# A nanobody against a DUF3598 domain-containing protein

A proline sits in a loop just past a short helix in the target, a DUF3598 domain-containing protein from Synechococcales. Together with a nearby strand, this helix and loop form most of the site the nanobody covers.

Target: MTQAFSASSVRADWSPSPEPKQWQQLRQSLLPGDSWRFVDATSTDQLEAGEYIRRPRTVGDSVELDAGLILKKADQPEWSVRVVPMRAVCPEDRLERKDANGGWTPYPGRAVTAVRVRWICSL

Starting nanobody: QVQLQESGGGLVQAGGSLRLSCTASGRTSSIYAMGWFRQAPGKEREFVATVIWSGGGADYADSVKGRFTISRDNAKNTVYLQMNSLKPEDTAVYYCAALLRSPGDPYLYRLYWGQGTQVTVSS

Structures and outcomes here are all computed predictions, judged at the interface, and none is measured. Numbering is sequential along each chain rather than by an antibody scheme.

The binder's CDR1 and CDR2 meet that proline, P32, while its framework residues F37 and F47 rest on the helix. CDR3 pairs with the target strand at V81 and V83. Each variant is compared with the reference, the best design up to that point.

## The proline loop and the strand beside it

I52V shortens a CDR2 side chain that rests on target P32. The change is predicted to help binding, and this variant becomes the reference. Valine keeps the proline contact, while binder D59 gains a hydrogen bond to the backbone of target G33 and binder L99 reaches target V81. Losing a methyl group probably lets the binder settle closer.

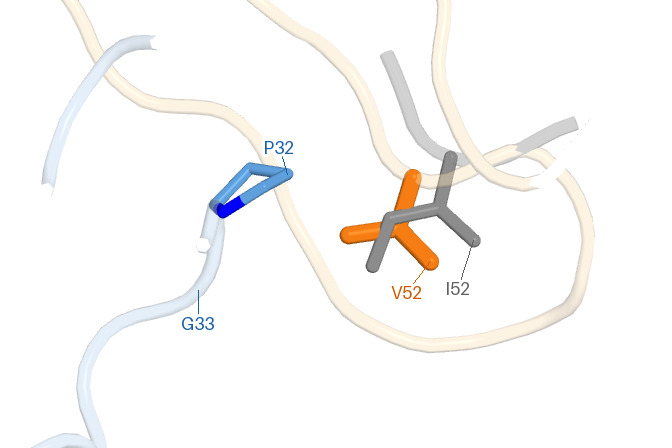
I52V beside target P32 and G33, with the old side chain in gray, the new one in orange and target residues in blue. Here and below, any dashes link polar atoms that lie close in one sampled model; only those that persist from model to model count as bonds in the text.

Y109F removes the hydroxyl from a CDR3 tyrosine that lies against target V81 and V83 and forms a main-chain hydrogen bond with V81. When it is introduced, predicted binding is essentially unchanged, so the reference keeps Y109. Phenylalanine preserves these contacts, suggesting that the hydroxyl contributes little. Small additions nearby, including binder P106 against target A100, bring no net benefit.

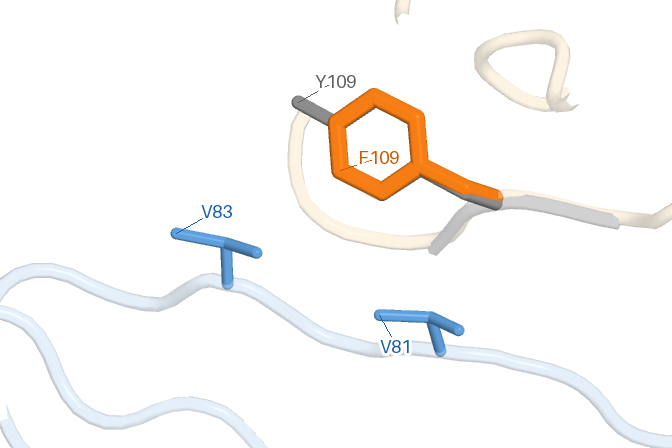
Y109F with target V81 and V83.

## CDR3 between helix and strand

L111W enlarges a CDR3 residue in contact with L30 of the target helix. Following this replacement, modelled binding is reduced, and leucine stays. The tryptophan touches L30 and P32 and donates a hydrogen bond to the L30 backbone, but binder T50 loses P32 and binder D59 loses target Q28. The large ring seems to win its contacts by displacing CDR2.

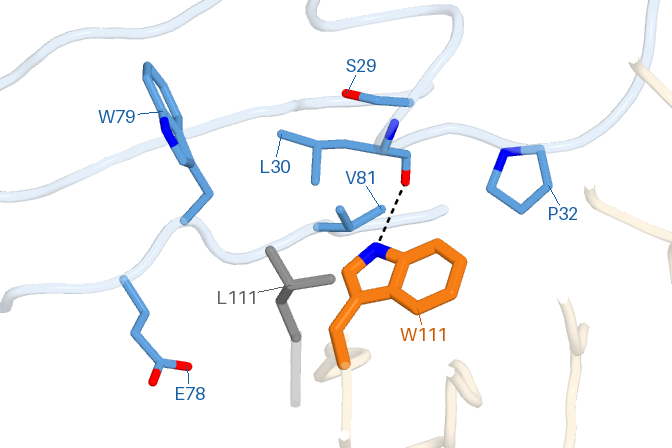
L111W with target S29, L30, P32, E78, W79 and V81.

Y107S shrinks a CDR3 tyrosine that covers target V83, V84, P85 and R97, pairs with the V83 main chain and hydrogen-bonds to the K98 backbone. The predicted call is a large loss of binding, and the variant is dropped. It cannot be placed reliably on the target, so its contacts are unknown. Serine presumably offers too little surface and reach to stand in for the ring.

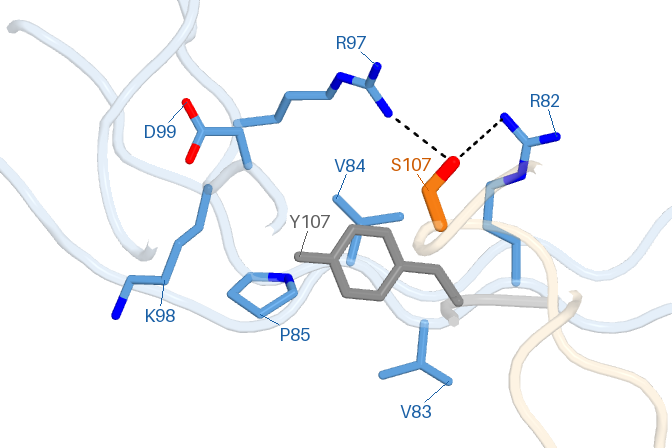
Y107S with target R82 to P85 and R97 to D99.

L99G removes the CDR3 side chain that spans target L30 and V81. The binder ends up binding much worse in the prediction, so L99 is retained. No dependable docked arrangement emerges. Glycine would leave a gap between helix and strand, and might also loosen the base of CDR3.

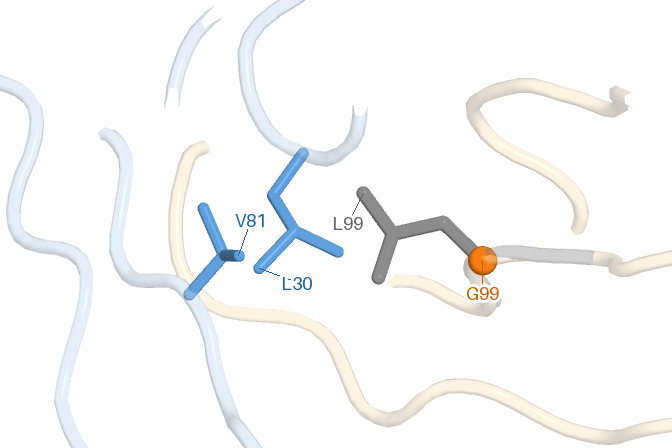
L99G laid onto the earlier design's pose, with target L30 and V81.

## Polar side chains in CDR2 and CDR3

D59L replaces a CDR2 aspartate that touches target Q28 and G33 and hydrogen-bonds to the G33 backbone, close to the like charge of target D34. The replacement probably leaves the binder holding on far less tightly, by the computation, and is discarded. Its position on the target is uncertain. Leucine removes the possible repulsion but cannot accept a hydrogen bond, which may be the more important role.

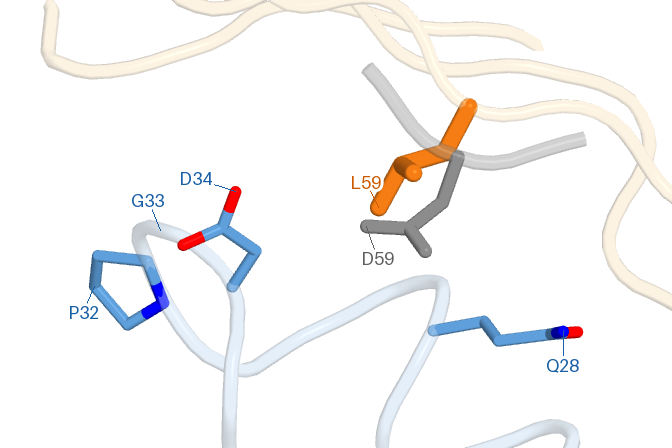
D59L with target Q28, P32, G33 and D34.

D105I puts a hydrophobic side chain in place of the CDR3 aspartate that forms a salt bridge with target R82. The change is predicted to hurt binding severely, and D105 remains. The modelling settles on no trustworthy complex. Isoleucine cannot pair with the arginine's charge, so the lost salt bridge is the likely cause.

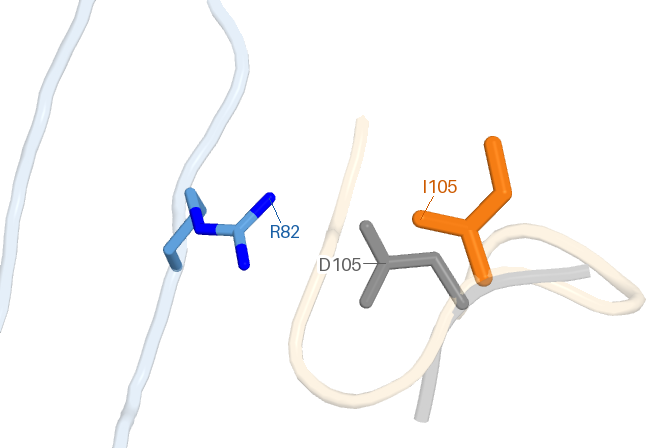
D105I with target R82.

T50A trims a CDR2 threonine that sits against target S29 and P32. With it in the reference, predicted binding is greatly weakened, so threonine is kept. Again the binding geometry is unresolved. Alanine lacks both the hydroxyl and the branch methyl, and this variant cannot tell us which matters more.

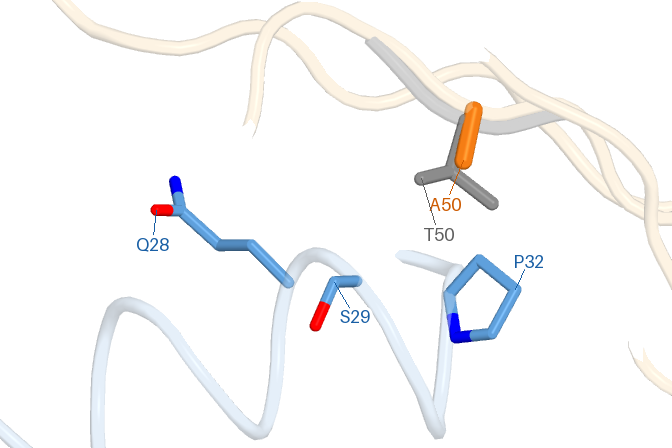
T50A laid onto the earlier design's pose, with target Q28, S29 and P32.

## CDR3 along the target strands

Y107D brings a negative charge to the position that covers target V83 to P85 and R97 and bonds to the K98 backbone. Following the replacement, computed binding falls steeply, and tyrosine stays. There is no credible pose to inspect. Although R97 and K98 might seem to invite an acid, aspartate, like serine, is probably too short and polar for the valines and proline.

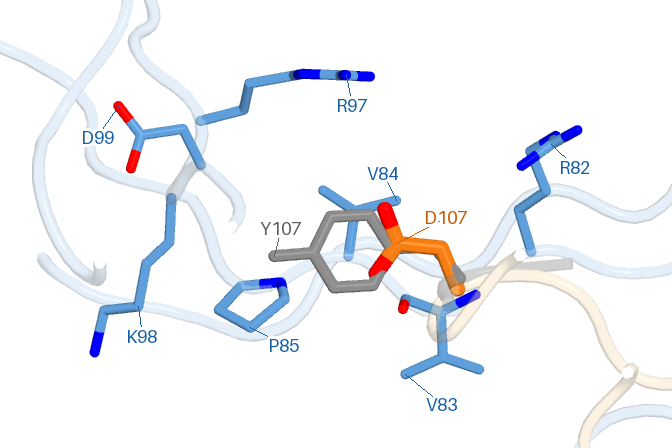
Y107D with target R82 to P85 and R97 to D99.

P106E replaces a CDR3 proline that has no consistent contact with the target. The prediction is enhanced binding, and the new reference carries I52V+P106E. Glutamate lies against target A100, and binder D59 is no longer close to target D34. No new salt bridge appears, so these contacts explain the gain only in part. Releasing the proline's backbone constraint may also help the loop fit.

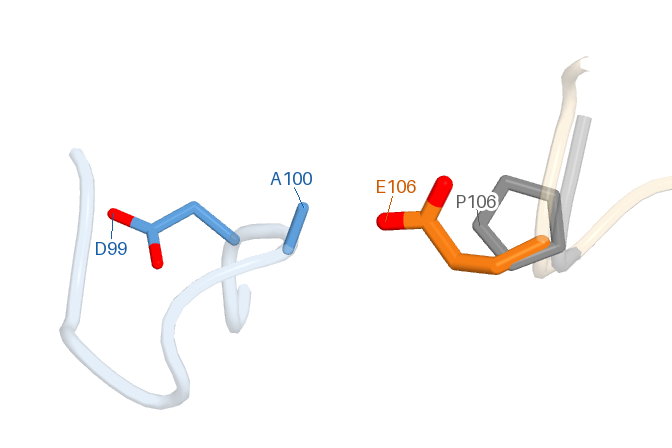
P106E with target D99 and A100.

L111Q puts a polar side chain of similar size where leucine now touches target L30 and E78. The binder is expected to bind much worse, and the reference is unchanged. Glutamine only grazes target S29 and L30. Binder W113 loses its hydrogen bond to E78, binder T50 loses the one it makes in this reference to the S29 backbone, and binder L99 leaves target V81. Taken with the tryptophan result, this suggests a need for a medium-sized, nonpolar side chain.

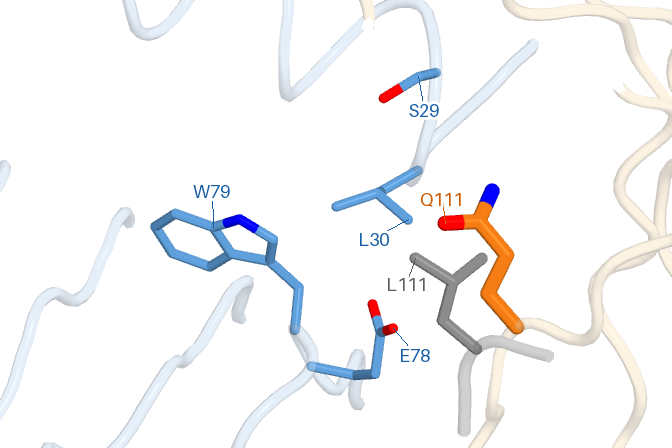
L111Q with target S29, L30, E78 and W79.

L108Y enlarges a CDR3 leucine that merely brushes target S80, V81 and R82. In the model it leaves the binder far less tightly bound, so it is not carried forward. Tyrosine does engage S80 and R82, with a hydrogen bond to S80. Across the interface, binder Y60 gains a backbone hydrogen bond to target Q28, while binder T50 loses its bond to S29. The ring may shift the whole binder, though the contacts hardly account for so large a loss.

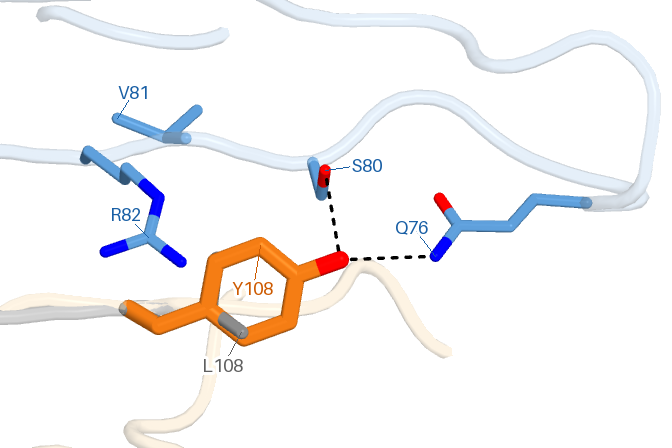
L108Y with target Q76, S80, V81 and R82.

## CDR2 at the proline and CDR3 at the strands

T50V swaps a hydroxyl for a methyl on the threonine that touches target S29 and P32 and hydrogen-bonds to the S29 backbone. The change hurts predicted binding, and T50 stays. Valine keeps only the P32 contact, and binder D59 loses its bond to target G33 as binder L99 loses V81. Since valine preserves the shape, and alanine also fares poorly, the hydroxyl appears to matter.

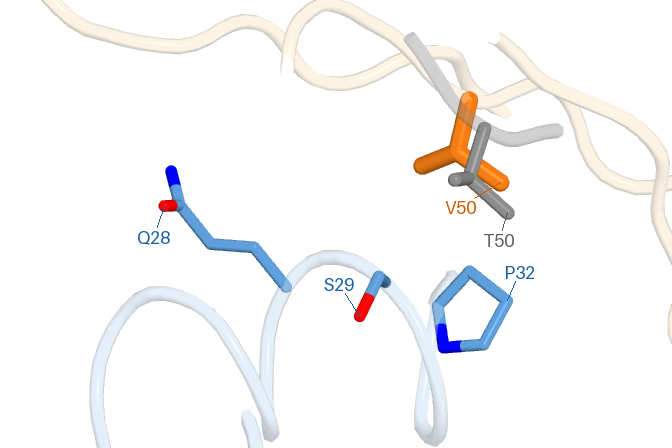
T50V with target Q28, S29 and P32.

V52I restores the original isoleucine where valine rests on target P32, this time with E106 present. When it is introduced, modelled binding is much weaker, so valine is kept. Isoleucine still touches the proline, but binder T50 loses its hydrogen bond to target S29 and binder L99 again falls short of V81. This supports the idea that the extra methyl holds the binder slightly off the surface.

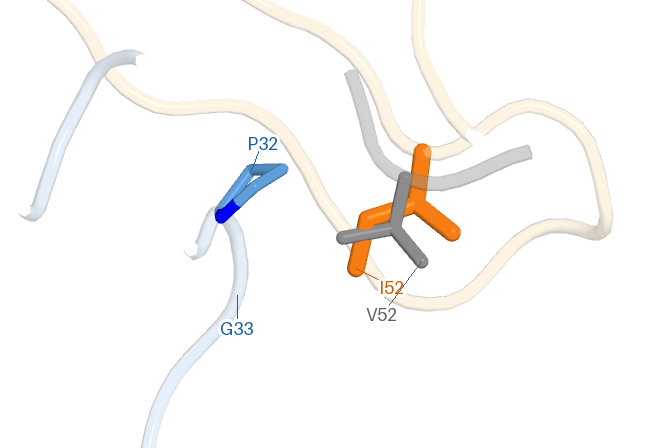
V52I with target P32 and G33.

Y107K places a long, positive side chain where tyrosine lies over target V83 to P85 and R97 and bonds to the K98 backbone. Predicted binding drops sharply, and the variant is set aside. Its placement is too uncertain to interpret. Repulsion from R97 could contribute, but with neutral, acidic and basic replacements all faring badly, loss of the tyrosine ring and its hydroxyl is the simpler explanation.

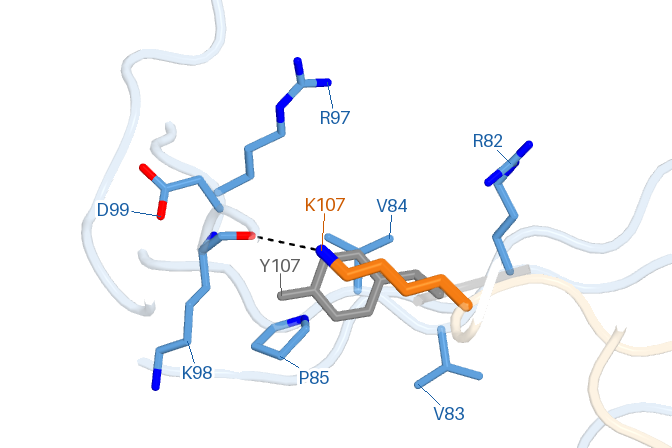
Y107K with target R82 to P85 and R97 to D99.

## What the target wants from a binder

The best design is I52V+P106E, predicted to bind far better than the starting nanobody, with a confidently modelled interface.

Final nanobody: QVQLQESGGGLVQAGGSLRLSCTASGRTSSIYAMGWFRQAPGKEREFVATVVWSGGGADYADSVKGRFTISRDNAKNTVYLQMNSLKPEDTAVYYCAALLRSPGDEYLYRLYWGQGTQVTVSS

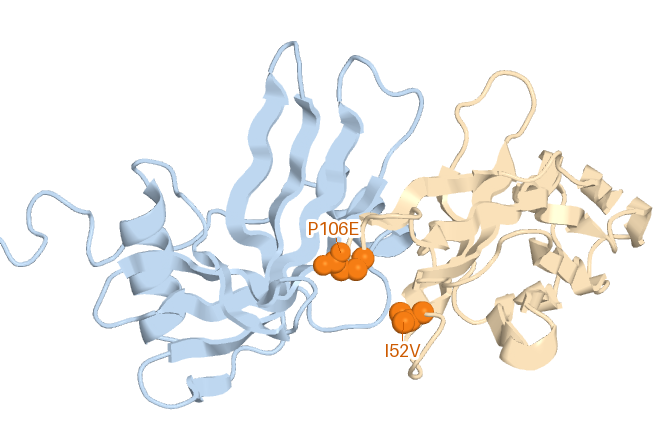
The whole final complex, with the target in pale blue, the binder in pale orange and side chains that differ from the start as orange spheres.

Around the target's helix and proline loop, the predictions favor compact side chains and polar partners for the backbone: binder V52 on P32, T50 bonding to S29 and D59 bonding to G33. Between helix and strand they favor leucines, with binder L99 spanning target L30 and V81 and binder L111 against L30.

Along the strands, they favor CDR3 main-chain pairing with V81 and V83, a tyrosine at binder position 107 over V83 to P85, and an aspartate at 105 facing R82. Glutamate is preferred to proline at 106, and either tyrosine or phenylalanine serves at 109. Binder F37, F47 and W113 also contact the target but are untested.

The predictions argue against stripping these polar groups, removing the side chain at 99, making 111 polar, or adding bulk at 52, 108 or 111, where even a new local hydrogen bond can come at the expense of the fit elsewhere.